# Designing a nanobody against a Corallincola FHA domain-containing protein

This site on an FHA domain-containing protein from Corallincola poses a problem of mixed chemistry. It consists largely of β-strands, where aromatic and aliphatic side chains lie among charged and hydrogen-bonding ones. A binder has to cover the nonpolar surface without leaving buried polar groups unpaired.

Target sequence: MAIRAYSIGRSAHNDIVVNDASVSGRHAELVQAADGRLYLSDCQSTNGSFVDNNGQWQPLVQSFIEPQQTLRLGNITITAQQLLQQLNGSGPKRHPGTGEVYS

Starting nanobody: QVQLVESGGGLVQAGGSLRLSCAASGYTSSYVSFGWFRQAPGKEREGVAAMFVAEGEILYADSVKGRFTISRDKGKNTVYLQMDSLKPEDTATYYCAAQFLRGGKVTPLQWGQGTQVTVSS

The predicted pose of the binder on its target:
């Protein structure tokens, strides 16, 4: 299994597009390790990235996270598993950085 | 601001070795993460090795475990990939990538321009 890096943001140039005004054009980086571990880093986003900790949002700068862990990117609540599902299913088409994917 | 420049690629026979270097130019305080990715024509870019500095974690792709070693020069902004027991399927353009801490915040992934590795049978 290879290591994969995905950019996340509002811009269509990201590997994972989160099309919401509260999400920065290039908001975060998600690295998927060969063993399945996920590393998320907030990339100087305007409105921040957060992880839910017992019902409270904690700011995230950089950390390993669990796939089912609830995140907030700007004002968008989503899990890392949901973000990755955009890459494995009938998700949006994308290209630069990590290559082109069409369904 | 920061530029990453790879070197050390070339043509090598199967079973041989190469050492890739990645120099960071520009003034930065420290790596948050760094890694090596590769891309062959017609294939997706894939990460082969990564290091997450604060966590002290080193990760390898299954295809290179035991053959490739990621490292860095302590005190310099230079990272390395030692590639041993090279196979023709390792032929690709190799890119270094890194994130830096800048003003207490993490940069997006910064990418080098790539260096070609060709392994002949």
């Amino acid at each position: 299994m290879a290591i994969r890096a995905y950019s996340i943001g509002r811009s269509a140039h990201n590997d994972i597009v989160v099309n919401d005004a509260s999400v920065s054009g290039r908001h975060a980086e998600l690295v998927q390790a060969a063993d399945g571990r996920l590393y998320l880093s907030d990339c100087q986003s305007t409105n921040g990235s957060f992880v839910d900790n017992n019902g409270q949002w904690q700011p995230l700068v950089q950390s390993f996270i669990e796939p089912q862990q609830t995140l907030r990117l700007g004002n968008i609540t989503i899990t890392a598993q949901q973000l990755l599902q955009q890459l494995n299913g009938s998700g949006p088409k994308r290209h630069p950085g990590t290559g082109e994917v069409y369904s | 601001q920061v530029q990453l420049v790879e070197s050390g690629g070339g043509l090598v026979q199967a079973g041989g070795s190469l050492r890739l270097s990645c120099a960071a130019s520009g003034y930065t305080s420290s790596y948050v993460s760094f890694g090596w990715f590769r891309q062959a024509p017609g294939k997706e870019r894939e990460g082969v090795a990564a290091m997450f500095v604060a966590e002290g974690e080193i990760l390898y792709a299954d295809s290179v475990k035991g053959r490739f070693t990621i490292s860095r020069d302590k005190g310099k902004n230079t990272v390395y990939l030692q590639m041993d027991s090279l196979k023709p399927e390792d032929t690709a353009t190799y890119y270094c990538a890194a994130q830096f801490l800048r003003g207490g915040k993490v940069t997006p992934l910064q990418w080098g321009q790539g260096t070609q590795v060709t392994v002949s049978s």

All structures and outcomes described here are computed, not measured. Residues are numbered sequentially along each chain, without an antibody numbering scheme.

At the start, the nanobody's framework lies along the target's N-terminus, CDR2 covers target Val31, Tyr39 and Phe64, and CDR3 reaches target Glu29, Ser41 and Gln62. Each variant is made from the baseline, the best design so far, and compared with it.

## 1. V32S and S33T

Together, V32S and S33T in CDR1 are predicted to stabilize the complex. Binder Ser33 has no steady contact, whereas Thr33 rests against target Tyr39, plausibly helped by its extra methyl group. Binder Val32 grazes target Tyr39 and Gln62, and Ser32 grazes only Gln62. The two effects cannot be separated, and both mutations enter the baseline.

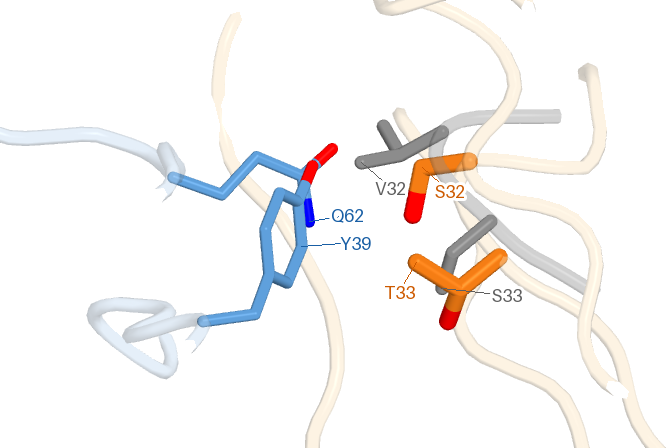
V32S and S33T with target Tyr39 and Gln62, showing old side chains in gray, new ones in orange and target residues in blue. Here and below, any dashes link polar atoms that lie close in one sampled model; the discussion ignores those that don't recur across predictions.

## 2. E55V and Q99W

The variant with E55V in CDR2 and Q99W in CDR3 scores far below the baseline and is dropped. Binder Val55 still touches target Phe64 but loses the glutamate's hydrogen bond and packing with Tyr39. Binder Trp99 trades a hydrogen bond to target Ser41 for one to Glu29 and lies against Glu29, Val31 and Ser41. Binder Phe52 and Leu109 lose their packing with Val31 and Glu29, respectively, so the bulky indole may be displacing its neighbors.

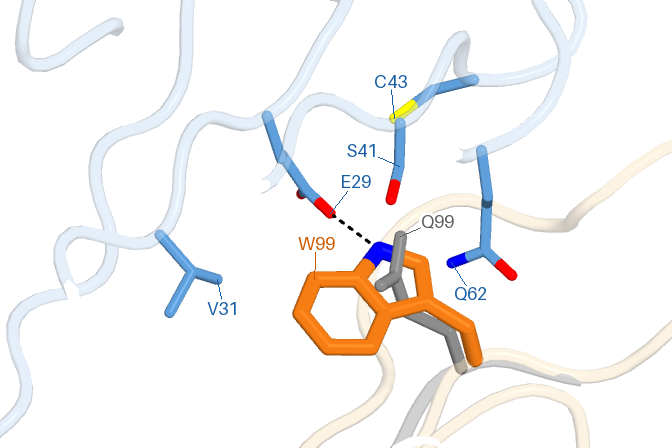
Q99W with target Glu29, Val31, Ser41, Cys43 and Gln62.

## 3. S32N and T33G

With S32N and T33G, the modelled interface deteriorates sharply. Binder Asn32 gains a hydrogen bond to target Gln62, but Gly33 has no side chain to set against target Tyr39, and binder Val106 loses contact with Gln62. Lost packing and glycine's flexibility may outweigh the new bond. Neither mutation is kept.

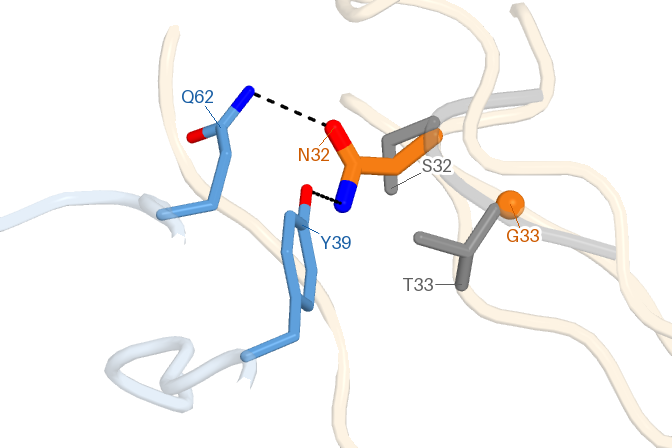
S32N and T33G with target Tyr39 and Gln62.

## 4. A54L and L109M

Combining A54L in CDR2 with L109M in CDR3 is predicted to boost binding. Binder Leu54 reaches target Gln62, where the shorter alanine has no stable contact. Binder Met109 stays against target Glu29, although the backbone hydrogen bonds to Arg26 and Glu29 disappear. Binder Thr33 leaves target Tyr39, and both it and binder Gln99 now hydrogen-bond to Gln62. Closer engagement of Gln62 may explain the gain, and both mutations carry forward.

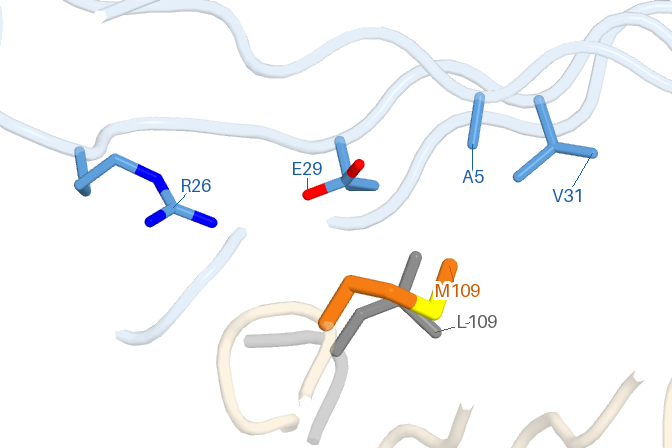
L109M with target Ala5, Arg26, Glu29 and Val31.

## 5. E57R and G104K

The pair E57R and G104K is predicted to destabilize the complex. Binder Glu57 forms a salt bridge with target Arg37, whereas Arg57 puts a like charge beside it while touching Arg37 and Phe64. Binder position 104 only brushes target Val61 as either glycine or lysine. Repulsion is the likelier cause, and the baseline stands.

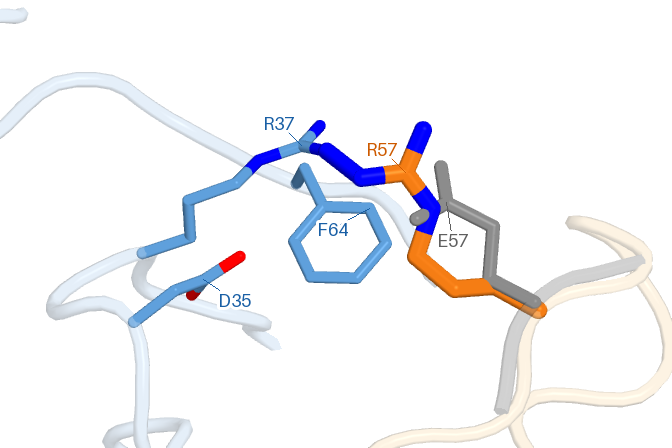
E57R with target Asp35, Arg37 and Phe64.

## 6. F52G

On its own, F52G in CDR2 is predicted to diminish binding greatly. Binder Phe52 covers target Val31, Tyr39 and Phe64. The glycine variant cannot be placed reliably on the target, so its contacts are unknown, but removing the side chain probably takes away a hydrophobic anchor. The mutation is discarded.

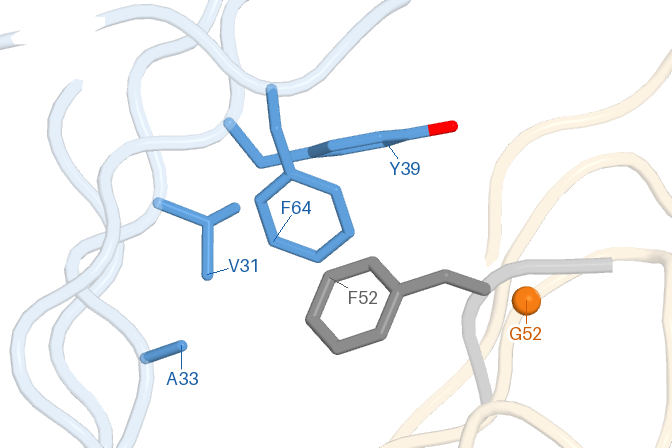
F52G laid onto the baseline's pose, with target Val31, Ala33, Tyr39 and Phe64.

## 7. S32R and Q99L

S32R with Q99L scores below the baseline and is not kept. Binder Arg32 retains the hydrogen bond that Ser32 makes to target Gln62 in this baseline and adds packing there. Binder Leu99 leans on target Glu29 but cannot reproduce glutamine's hydrogen bonds to Ser41 and Gln62, which may account for the decline. Binder Leu54 also parts from Gln62.

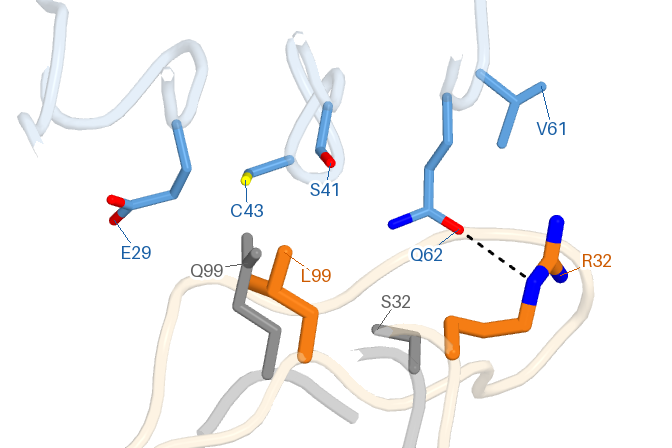
Q99L and S32R with target Glu29, Ser41, Cys43, Val61 and Gln62.

## 8. V106D and M109K

Introducing V106D and M109K into CDR3 is predicted to destabilize the complex severely. Binder Val106 and Met109 sit against target Gln62 and Glu29, respectively. In the variant the pose shifts: Asp106 hydrogen-bonds to the backbone of target Gly25, and Lys109 merely skims target Ser7 and Arg26. Charged groups are costly to bury, which may make them poor replacements here. The baseline is unchanged.

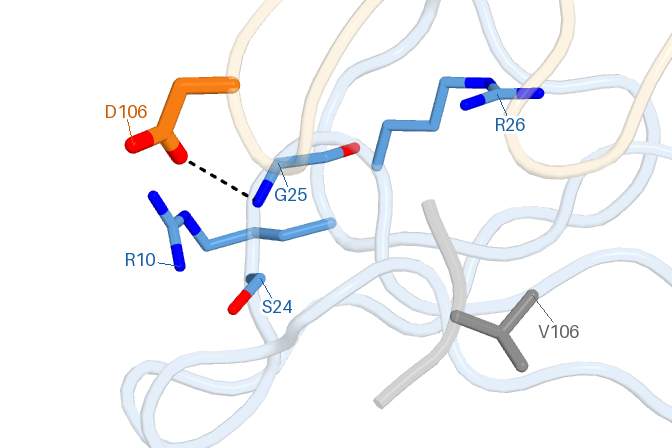
V106D with target Arg10, Ser24, Gly25 and Arg26, the old binder laid onto the new pose.

## 9. E55Q and P108T

The variant carrying E55Q and P108T scores about level with the baseline. Binder Gln55 preserves the hydrogen bond to target Tyr39 and the packing with Tyr39 and Phe64, and adds a bond to the Gln62 backbone. Binder Thr108 keeps proline's contact with target Cys43 and also meets Arg26. The charge at position 55 appears dispensable, but neither mutation is adopted.

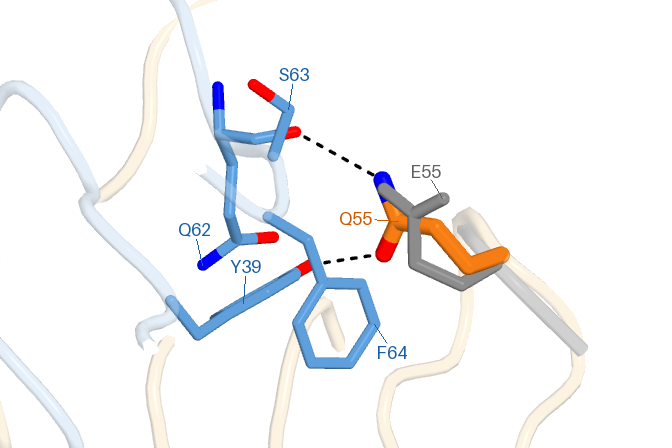
E55Q with target Tyr39, Gln62, Ser63 and Phe64.

## 10. E55V

E55V alone leaves predicted binding essentially unchanged and is not carried forward. Binder Val55 gives up the hydrogen bond to target Tyr39 but still lies against Tyr39 and Phe64, so packing may be enough here. This points to Q99W as the main liability in variant 2, although the baseline differs.

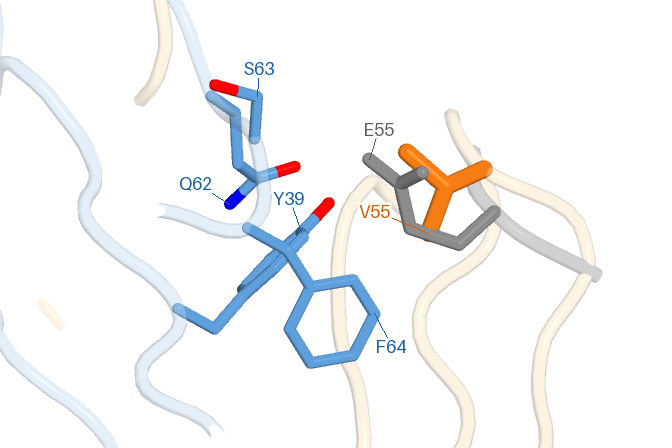
E55V with target Tyr39, Gln62, Ser63 and Phe64.

## 11. F52L

With F52L, the modelled interface improves. Binder Leu52 holds on to target Tyr39 and Phe64 while releasing Val31. Binder Leu59 moves from target Asp35 to Ala33, and binder Ala61 and Gln99 gain packing with target Ala2 and Glu29, respectively, though binder Phe37 leaves target Ile3. A smaller hydrophobe may let the surfaces settle together while preserving the anchor that glycine lacks. This becomes the baseline.

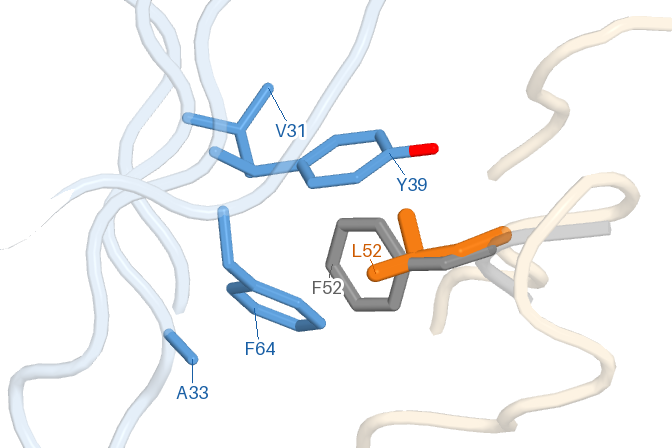
F52L with target Val31, Ala33, Tyr39 and Phe64.

## 12. Q99Y and R102E

Q99Y and R102E in CDR3 are together predicted to diminish binding. Binder Tyr99 hydrogen-bonds to target Glu29 and presses against Glu29 and Ser41, but loses glutamine's bonds to Ser41 and Gln62. Binder Met109 also loses its packing with Glu29. Binder position 102 hardly reaches target Gln44 in either form, so the ring is the likelier cause. Both mutations are dropped.

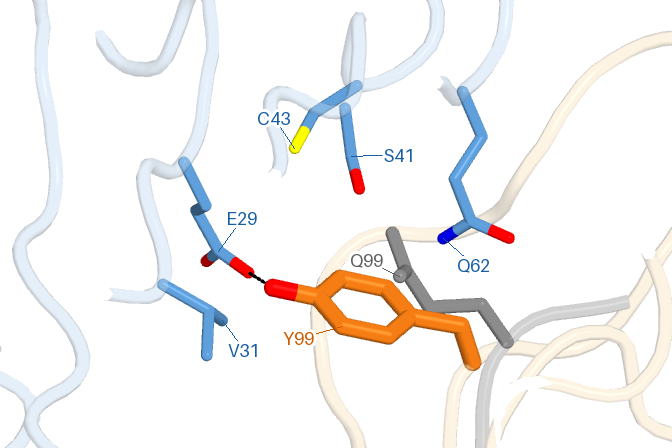
Q99Y with target Glu29, Val31, Ser41, Cys43 and Gln62.

## 13. S32F and G104M

The combination of S32F and G104M scores far below the baseline and is set aside. Binder Phe32 makes fuller contact with target Gln62 than serine does, while binder Met104 finds no steady partner. Binder Ala61, Gln99 and Val106 lose packing with target Ala2, Glu29 and Gln62, respectively. Crowding near Gln62 or an altered CDR3 shape could contribute, but the contacts do not clearly explain so large a drop.

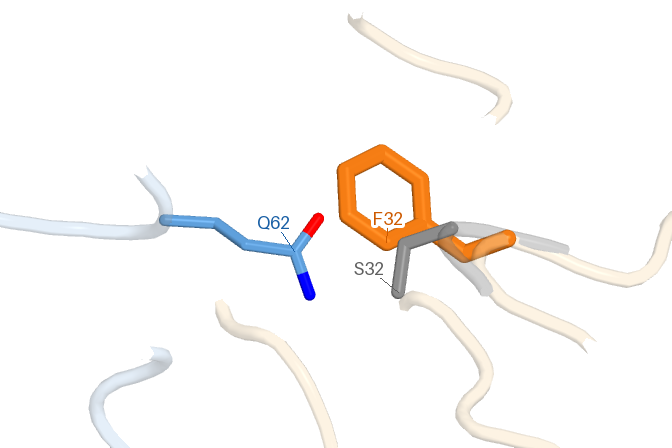
S32F with target Gln62.

## 14. Q99R

The single mutation Q99R is predicted to destabilize the complex. Binder Arg99 forms a salt bridge with target Glu29 and a hydrogen bond to the Asp42 backbone, replacing the bonds to Ser41 and Gln62. Binder Val106 loses its backbone bond to target Gln44, and binder Pro108 leaves target Cys43. The longer side chain seems to unsettle CDR3 despite the matched charges, so Gln99 stays.

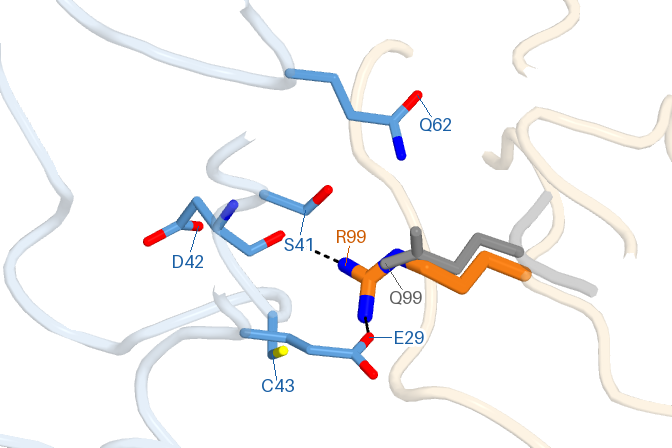
Q99R with target Glu29, Ser41, Asp42, Cys43 and Gln62.

## 15. G104D

After G104D, the modelled interface is about as favorable as before. Binder Asp104, like glycine, only grazes target Val61, so its carboxylate probably remains in solvent. The baseline keeps Gly104.

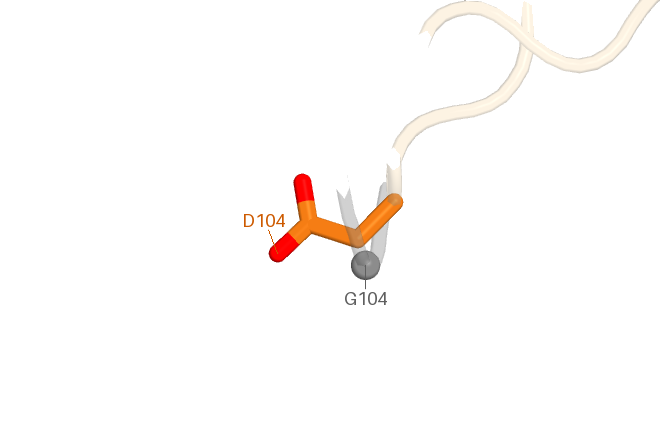
G104D, with no target residue close enough to be drawn.

## 16. E55S and L59R

E55S and L59R in CDR2 are jointly predicted to diminish binding greatly. In the baseline, binder Glu55 covers target Tyr39 and Phe64, and binder Leu59 meets target Ala33. The variant has no dependable pose, so contacts cannot explain the result. Serine may be too small to cover the rings, or arginine may suit the nonpolar contact poorly. Neither is kept.

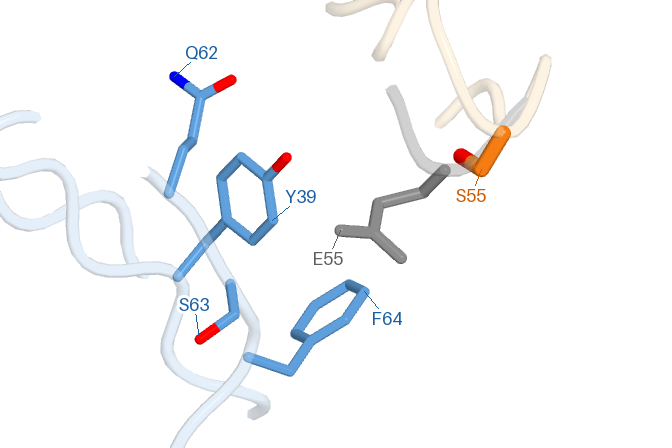
E55S laid onto the baseline's pose, with target Tyr39, Gln62, Ser63 and Phe64.

## What the target wants from a binder

The best design is variant 11, which carries V32S, S33T, F52L, A54L and L109M. It scores far above the start, and its interface is predicted with confidence.

Final nanobody: QVQLVESGGGLVQAGGSLRLSCAASGYTSSYSTFGWFRQAPGKEREGVAAMLVLEGEILYADSVKGRFTISRDKGKNTVYLQMDSLKPEDTATYYCAAQFLRGGKVTPMQWGQGTQVTVSS

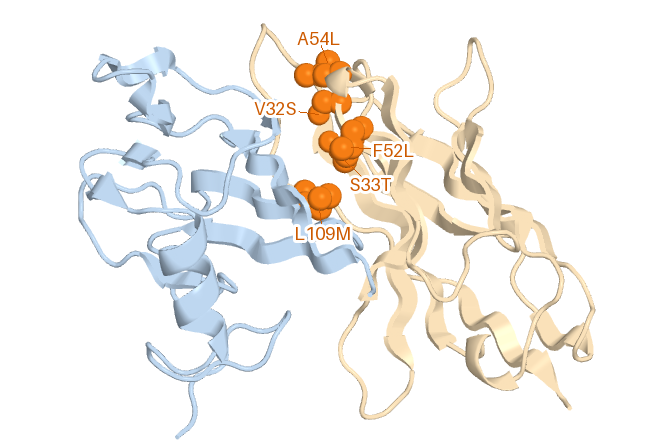
The final complex, with the target in pale blue, the binder in pale orange and side chains that differ from the start as orange spheres.

The predictions favor hydrophobic cover over target Tyr39 and Phe64. At binder position 52, leucine does better than phenylalanine, and glycine does far worse. Binder position 55 accepts glutamate, glutamine or valine, all able to reach both rings. Nearby, binder Glu57 complements target Arg37.

Around target Glu29, Ser41 and Gln62, the predictions favor glutamine at binder position 99, since every variant replacing it scores lower. Binder Thr33, Leu54 and Val106 surround Gln62, and binder Met109 lies against Glu29, although none is tested alone. Framework residues Arg45, Gly47 and Asp62 hold the target's N-terminal segment through backbone hydrogen bonds.

The predictions disfavor variants with glycine at binder position 33, bulky residues at 32, arginine at 57 or 59, or charges at 106 and 109, though this evidence comes from paired mutations. An added hydrogen bond or salt bridge is not expected to boost binding when it costs the surrounding fit.